Mutating a nanobody against a GIY-YIG nuclease

The target is a GIY-YIG nuclease family protein from Bacillales.

Target sequence: MPIKEDDDSIKHRYIYILELECEHFYVGQTSNLDLRIKKHFRGKGSSWTRIHSPVKVREIINLGVTTYNCAEKLENYYTVKYMKEYHWTRVRGGYFCNIDPDILFEILKNHQIKNKVKGIDFV

Starting nanobody, numbered sequentially along the chain: QWQLVESGGGLVQAGGSLRLSCTASGFTSSDVRIGWYRQTAGNEREWVAFIMPADVTNYADSVKGRFTISRDNAKNTVYLQMNSLKPEDTAVYYCAAQDMHVRDSLEPYLYWGQGTPVTVSS

In silico complex, binder last:
């Protein structure tokens, strides 16, 4: 069986932020920017970017050579940062990808209570 | 302009401790990746540890459990606490900052400090 990519894998990794229609946003993490961004623009990247079509790449954050686990932490950090700026109902990424706002509210509340992801002060 | 100044290097006995400092100017250290690297004569620089936004850290296997990277945002300074030092830790230590914001190129550009020498005697 091939070994799955996991947090032991060291690769050059990026956070990308897509600006979507009507001031909505998607935050993602990848080691292959071109492939991943193309999937989103084709409507095959995520449920969120299928519902809210991508308009442009807003920002790319170069994490350098790092693990998946470190990149995941940064993905959540930038997701929360965008949620603070544009309102959480308009942003999805990292642990916070559920498109149903009632379910996402509970996910945000749970992470806030556990203090697992810093900066969730808006729910 | 982005500048980094290391300090805290010196001579220390094996088993001892040192704390290196990397003070940033021209940018906010909590917004970028800052790494410590070390270099011995005739060898390439070796990564030691990094800290990224949200205090995300990682360490080279050779220093895990002995070295701790941290940041004081009020002083715009990153620290490397080096405990249980070994003669093999003897090197010139550099901090480097990576601008994480991609503009025209995906190749990261690193801004280096001048280096601070560390000698661990047996």
């Amino acid at each position: 069986m091939p070994i799955k990519e996991d947090d032991d894998s060291i690769k050059h990794r990026y956070i990308y932020i897509l600006e979507l229609e009507c001031e909505h946003f998607y935050v993602g993490q990848t080691s292959n920017l071109d492939l991943r961004i193309k999937k989103h623009f084709r409507g095959k990247g995520s449920s969120w970017t299928r519902i809210h079509s991508p308009v442009k790449v807003r920002e790319i954050i170069n994490l350098g050579v790092t693990t998946y686990n470190c990149a995941e932490k940064l993905e959540n950090y930038y997701t929360v940062k965008y949620m603070k700026e544009y309102h959480w109902t308009r942003v999805r990424g990292g642990y916070f990808c559920n498109i149903d706002p009632d379910i996402l509210f509970e996910i945000l509340k749970n992470h806030q209570i556990k203090n697992k992801v810093k900066g969730i002060d808006f729910v | 302009q982005w500048q980094l100044v290391e300090s805290g290097g010196g001579l220390v006995q094996a088993g001892g401790s040192l704390r290196l400092s990397c003070t940033a100017s021209g940018f906010t250290s909590s917004d970028v990746r800052i790494g410590w690297y070390r270099q011995t004569a005739g060898n390439e620089r070796e990564w030691v540890a990094f800290i990224m936004p949200a205090d995300v850290t990682n360490y080279a296997d050779s220093v895990k459990g002995r070295f701790t990277i941290s940041r004081d945002n009020a002083k715009n300074t990153v620290y490397l606490q080096m405990n249980s030092l070994k003669p093999e830790d003897t090197a010139v230590y550099y901090c480097a900052a990576q601008d994480m914001h991609v503009r025209d190129s995906l190749e990261p550009y690193l801004y280096w400090g001048q280096g601070t020498p560390v000698t661990v005697s047996s």

All structures and changes in binding described here are computed predictions, not measurements.

Predicted affinity for the target after P53A+P108G is greatly reduced. In the starting design, our first baseline, Pro53 in CDR2 rests against the target's helical Leu74 and Tyr77, and Pro108 in CDR3 meets the target's His12. The mutant cannot be placed reliably on the target. Removing both prolines may loosen the loops, but their effects cannot be separated here.

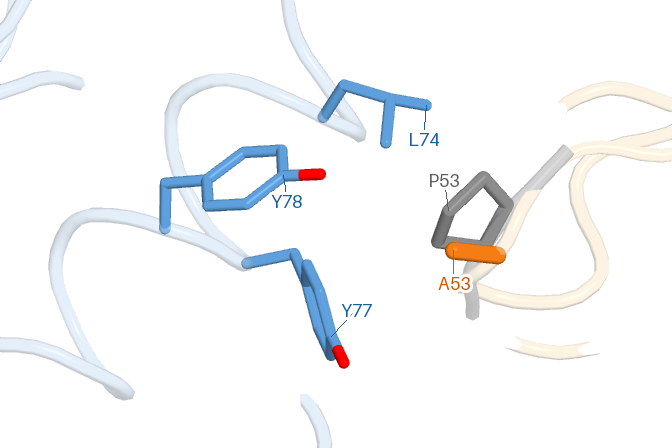
P53A laid onto the baseline pose near target Leu74, Tyr77 and Tyr78, with the old side chain gray, the new one orange and the target's residues blue. The close-ups each come from a single predicted structure, whose polar contacts are dashed; the text goes by what most predictions agree on, which may be fewer bonds.

Computationally, the binder carrying R33W+V56L binds far less favorably than the baseline. Arg33 in CDR1 normally hydrogen-bonds to the backbone of target Leu63 and Val65, while Val56 in CDR2 fits against target Cys70, Lys73 and Leu74. No convincing complex emerges for the mutant. Tryptophan probably cannot reproduce arginine's hydrogen bonds, and leucine may crowd the helix.

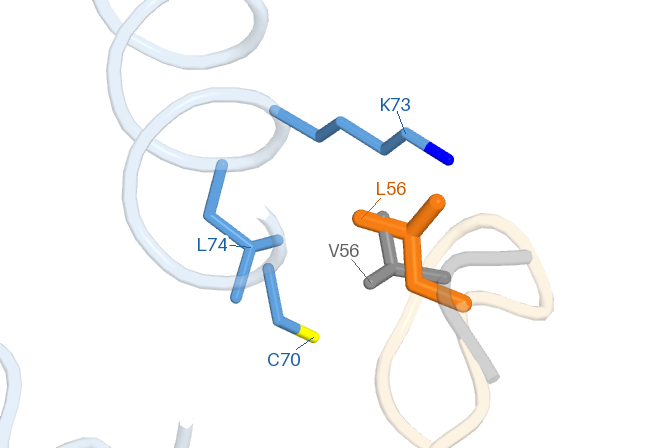
V56L beside target Cys70, Lys73 and Leu74.

The L110Y mutant looks like an improvement in the prediction, and it becomes the baseline. Neither leucine nor tyrosine at this CDR3 position keeps a consistent contact with the target, so the contacts do not explain the gain.

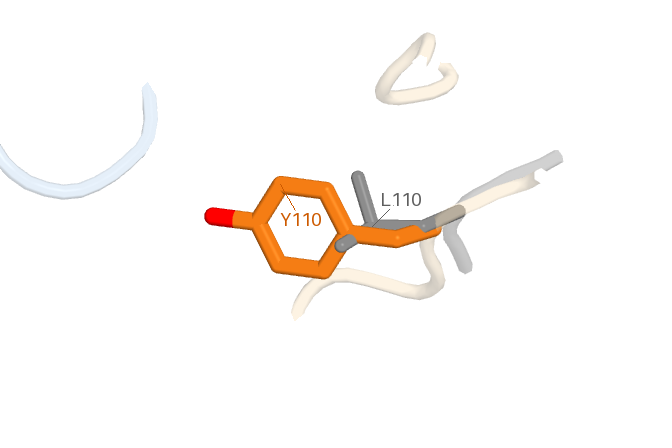
L110Y, with no target residue near enough to draw.

Once T57V+M100D is introduced, the modelled interaction weakens sharply. Thr57 in CDR2 only grazes target Cys70, but Met100 in CDR3 lies along the target strand at Ile61, Asn62 and Leu63, pairing backbone to backbone with Asn62. The mutant has no dependable binding geometry. Burying a charge beside nonpolar side chains is a plausible cost, although T57V may contribute.

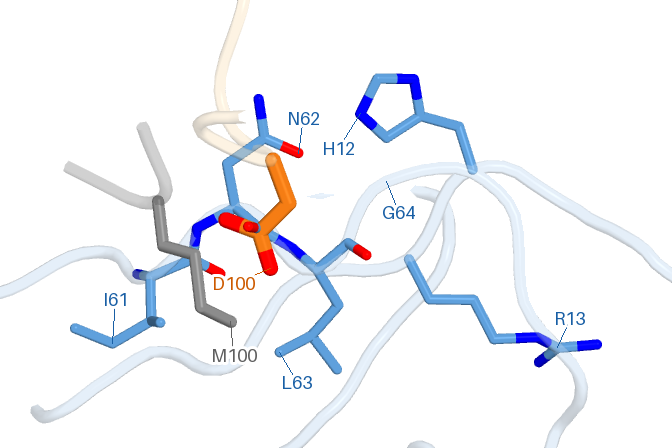
M100D laid onto the baseline pose, near target Ile61, Asn62 and Leu63.

If S29V is applied, binding is expected to go down. Position 29 in CDR1 has no lasting contact with the target as either residue. Elsewhere, the binder's Phe50 loses its packing against target Cys70, which suggests an indirect effect.

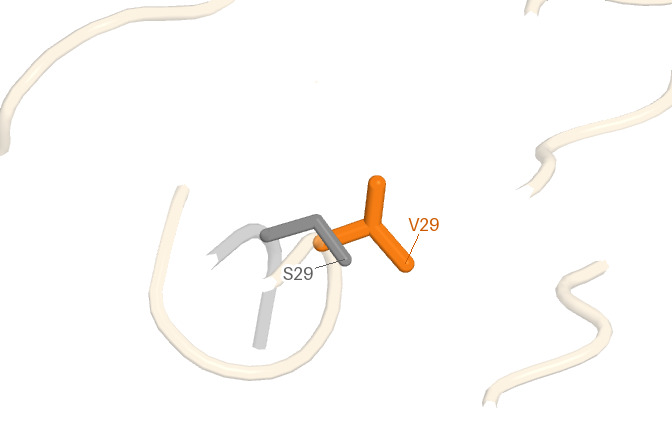
S29V, with no target residue within drawing range.

Predicted affinity after S29V+D104G is improved, and both mutations enter the baseline. Neither position engages the target steadily before or after, though the binder's Glu44 gains contact with target Pro2 and its Pro53 loses contact with target Tyr77. Since S29V alone is unfavorable, the credit appears to belong to D104G, at least in this pairing. Removing a charge or freeing the backbone may help CDR3 settle.

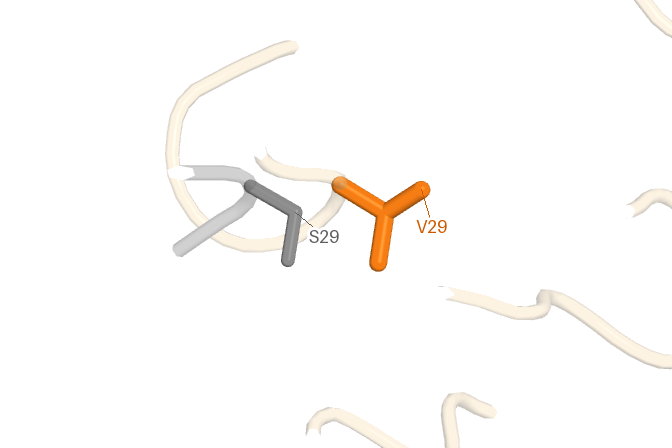
S29V in the double mutant, with no target residue close enough to show.

Computationally, the binder carrying P53T compares very poorly with the baseline. Pro53 touches target Leu74, whereas threonine touches both Leu74 and Tyr77, so lost contact is not the explanation. Proline may hold CDR2 in a useful shape, and a hydroxyl may be a poor match for this hydrophobic helix face.

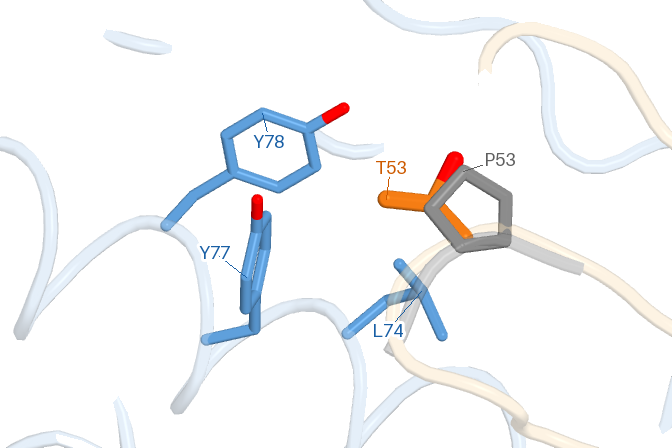
P53T beside target Leu74, Tyr77 and Tyr78.

The A54K+L106V mutant looks like a large step backward in predicted binding. In the baseline, Ala54 in CDR2 sits against target Tyr77. Leu106 in CDR3 reaches target Tyr14 and Leu33, and its backbone hydrogen-bonds to target Asn62. The mutant's placement is uncertain, so we can only infer that lysine is too large for the first site, valine too short for the second, or both.

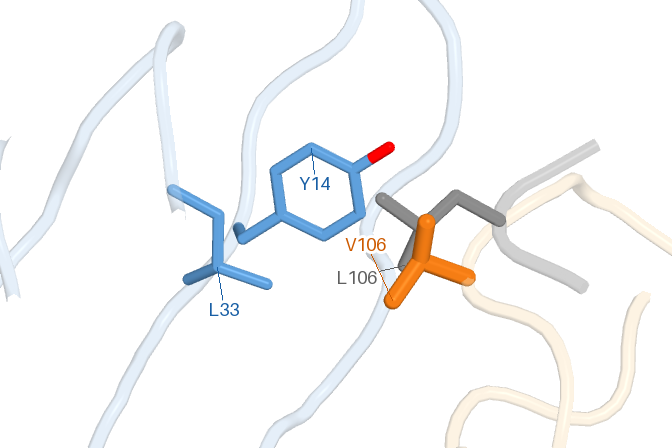
L106V beside target Tyr14 and Leu33.

Once N58G+M100P is introduced, the computed interaction becomes much weaker, and no well-defined complex remains. Asn58 in CDR2 makes only glancing contact with target Thr67 and Cys70, whereas Met100 pairs with the backbone of target Asn62. Proline lacks an amide hydrogen and fits poorly into paired strands, so it could disrupt this arrangement. Glycine may also loosen CDR2.

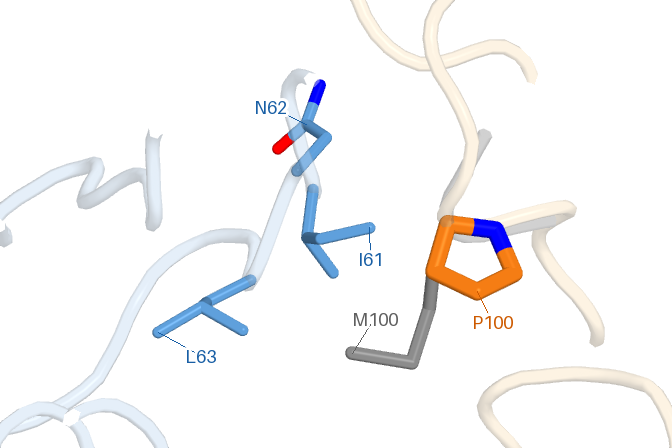
M100P beside target Ile61, Asn62 and Leu63.

If R33L+M100N is applied, binding is predicted to fall steeply. Leucine's side chain cannot donate the hydrogen bonds that Arg33 makes to target Leu63 and Val65, and asparagine offers less nonpolar surface than Met100 for target Ile61 and Leu63. Either loss could explain why the mutant finds no reliable position on the target.

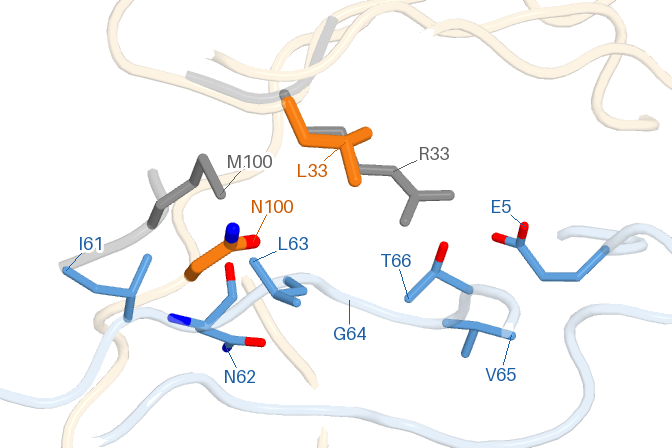
R33L and M100N laid onto the baseline pose, along target Ile61 through Thr66.

Predicted affinity after M100L+P108L is greatly reduced. Leu100 keeps the backbone bond to target Asn62 and the contact with Ile61, but no longer packs against Asn62 or Leu63. Leu108 extends beyond target His12 to Asn62 and Gly64. Other binder residues gain contacts: Pro53 with target Tyr77, and His101 and Val102 through hydrogen bonds to target Glu59 and Ile60, respectively. Meanwhile, the binder's Glu44, Met52 and Leu106 lose their respective packing with target Pro2, Leu63 and Tyr14. The new contacts apparently fail to repay these losses.

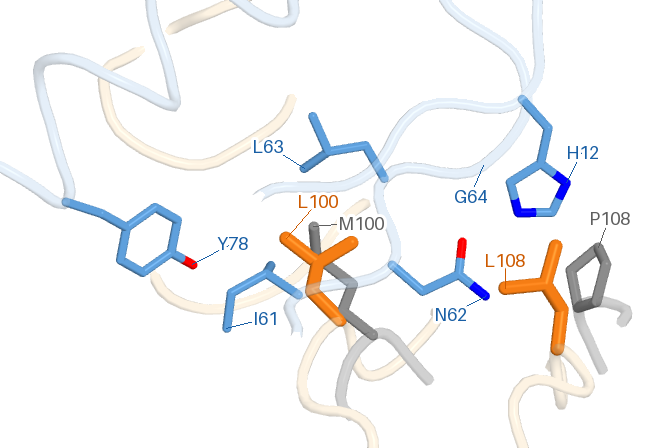
M100L and P108L near target His12, Ile61, Asn62, Leu63 and Gly64.

Computationally, the binder carrying T57V+V102I binds much less favorably than the baseline. Locally, little changes: position 57 still brushes target Cys70, and position 102 in CDR3 still lies against target Ile60 and Asn62. However, the binder's Glu44, Phe50 and Met52 lose contact with target Pro2, Cys70 and Leu63, respectively. Even modest substitutions can apparently shift how the whole binder sits.

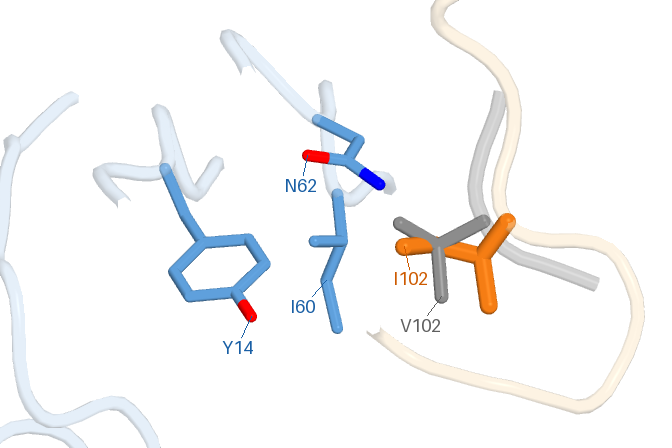
V102I beside target Tyr14, Ile60 and Asn62.

The I34V+P108A mutant looks like a step forward in the model, and both mutations join the baseline. Position 34 in CDR1 has no persistent target contact in either form. Alanine at 108 trades proline's packing against target His12 for a light touch on His12 and Asn62. The backbone of binder Val102 gains a hydrogen bond to that of target Ile60, and the backbone of binder Leu106 gains one to target Tyr14. Alanine may let CDR3 align better with the strands, though I34V could share the credit.

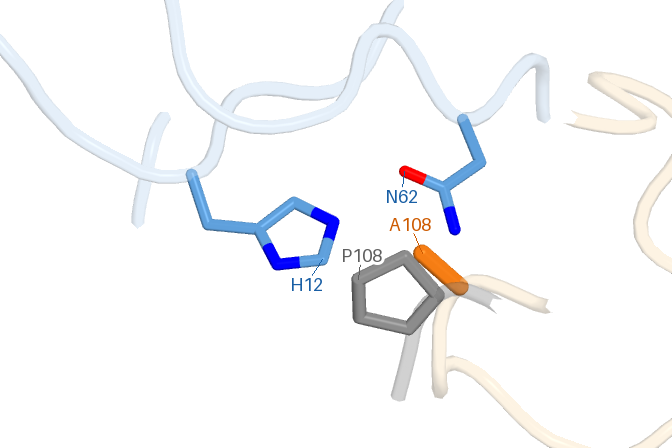
P108A beside target His12 and Asn62.

Once G104Y+A108L is introduced, the predicted interaction weakens. Position 104 still makes no stable target contact. Leu108 packs more fully against target His12 and Asn62, and binder His101 gains a hydrogen bond to target Glu59, but binder Leu106 loses both its packing and its hydrogen bond with target Tyr14. That packing disappears in both mutants carrying Leu108, suggesting that bulk here displaces the neighboring part of the loop.

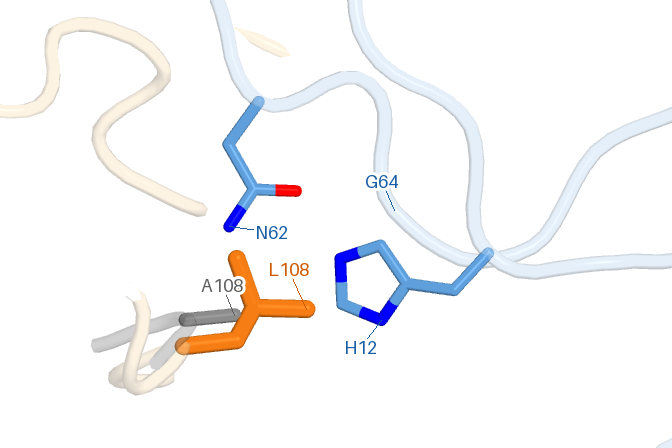
A108L beside target His12, Asn62 and Gly64.

If A54V is applied, binding is expected to drop a long way. Valine contacts target Tyr77 just as alanine does, so the contacts alone do not explain the loss. There may simply be too little room for a branched side chain against this helix.

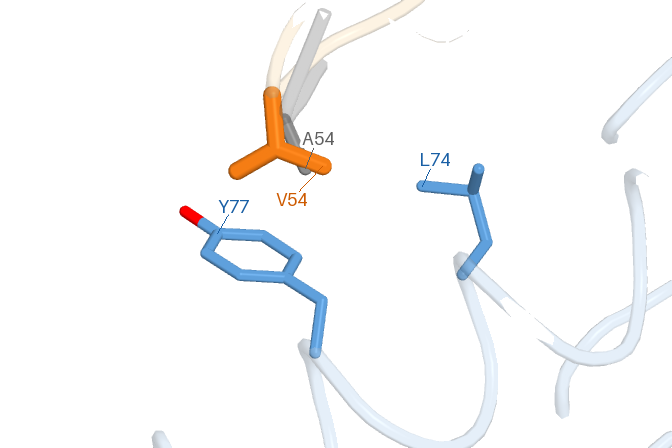
A54V beside target Leu74 and Tyr77.

The best design overall carries S29V+I34V+D104G+P108A+L110Y. It has a confidently modelled interface and is predicted to bind far better than the starting nanobody.

Final sequence: QWQLVESGGGLVQAGGSLRLSCTASGFTVSDVRVGWYRQTAGNEREWVAFIMPADVTNYADSVKGRFTISRDNAKNTVYLQMNSLKPEDTAVYYCAAQDMHVRGSLEAYYYWGQGTPVTVSS

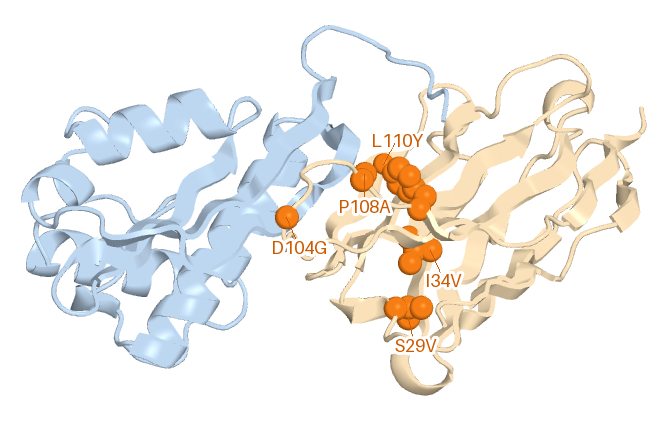
The whole final complex, with the target pale blue, the binder pale orange and the side chains that differ from the start as orange spheres.

The predictions favor a binder that holds both the target strand from Ile60 to Val65 and the helix face from Cys70 to Tyr77. Along the strand, they favor side-chain hydrogen bonds from binder Arg33 and Gln98, together with backbone pairing and nonpolar packing from Met100 and Val102. Binder Leu106 adds a hydrophobic side chain long enough to reach target Tyr14 and Leu33. Against the helix, the favored binder surface is nonpolar and closely fitted: Phe50, Met52 and Val56, with proline at 53 and a small alanine at 54.

The clearest predicted changes to avoid are threonine at binder position 53 and valine at 54, each tested alone. Paired mutations also argue, less decisively, against replacing Arg33 or Met100, shortening Leu106, or adding bulk at 56, 102 or 108. The computed gains come from positions at or beyond the edge of the interface, including the mutants with small residues at 104 and 108, while the central contact residues stay as they are.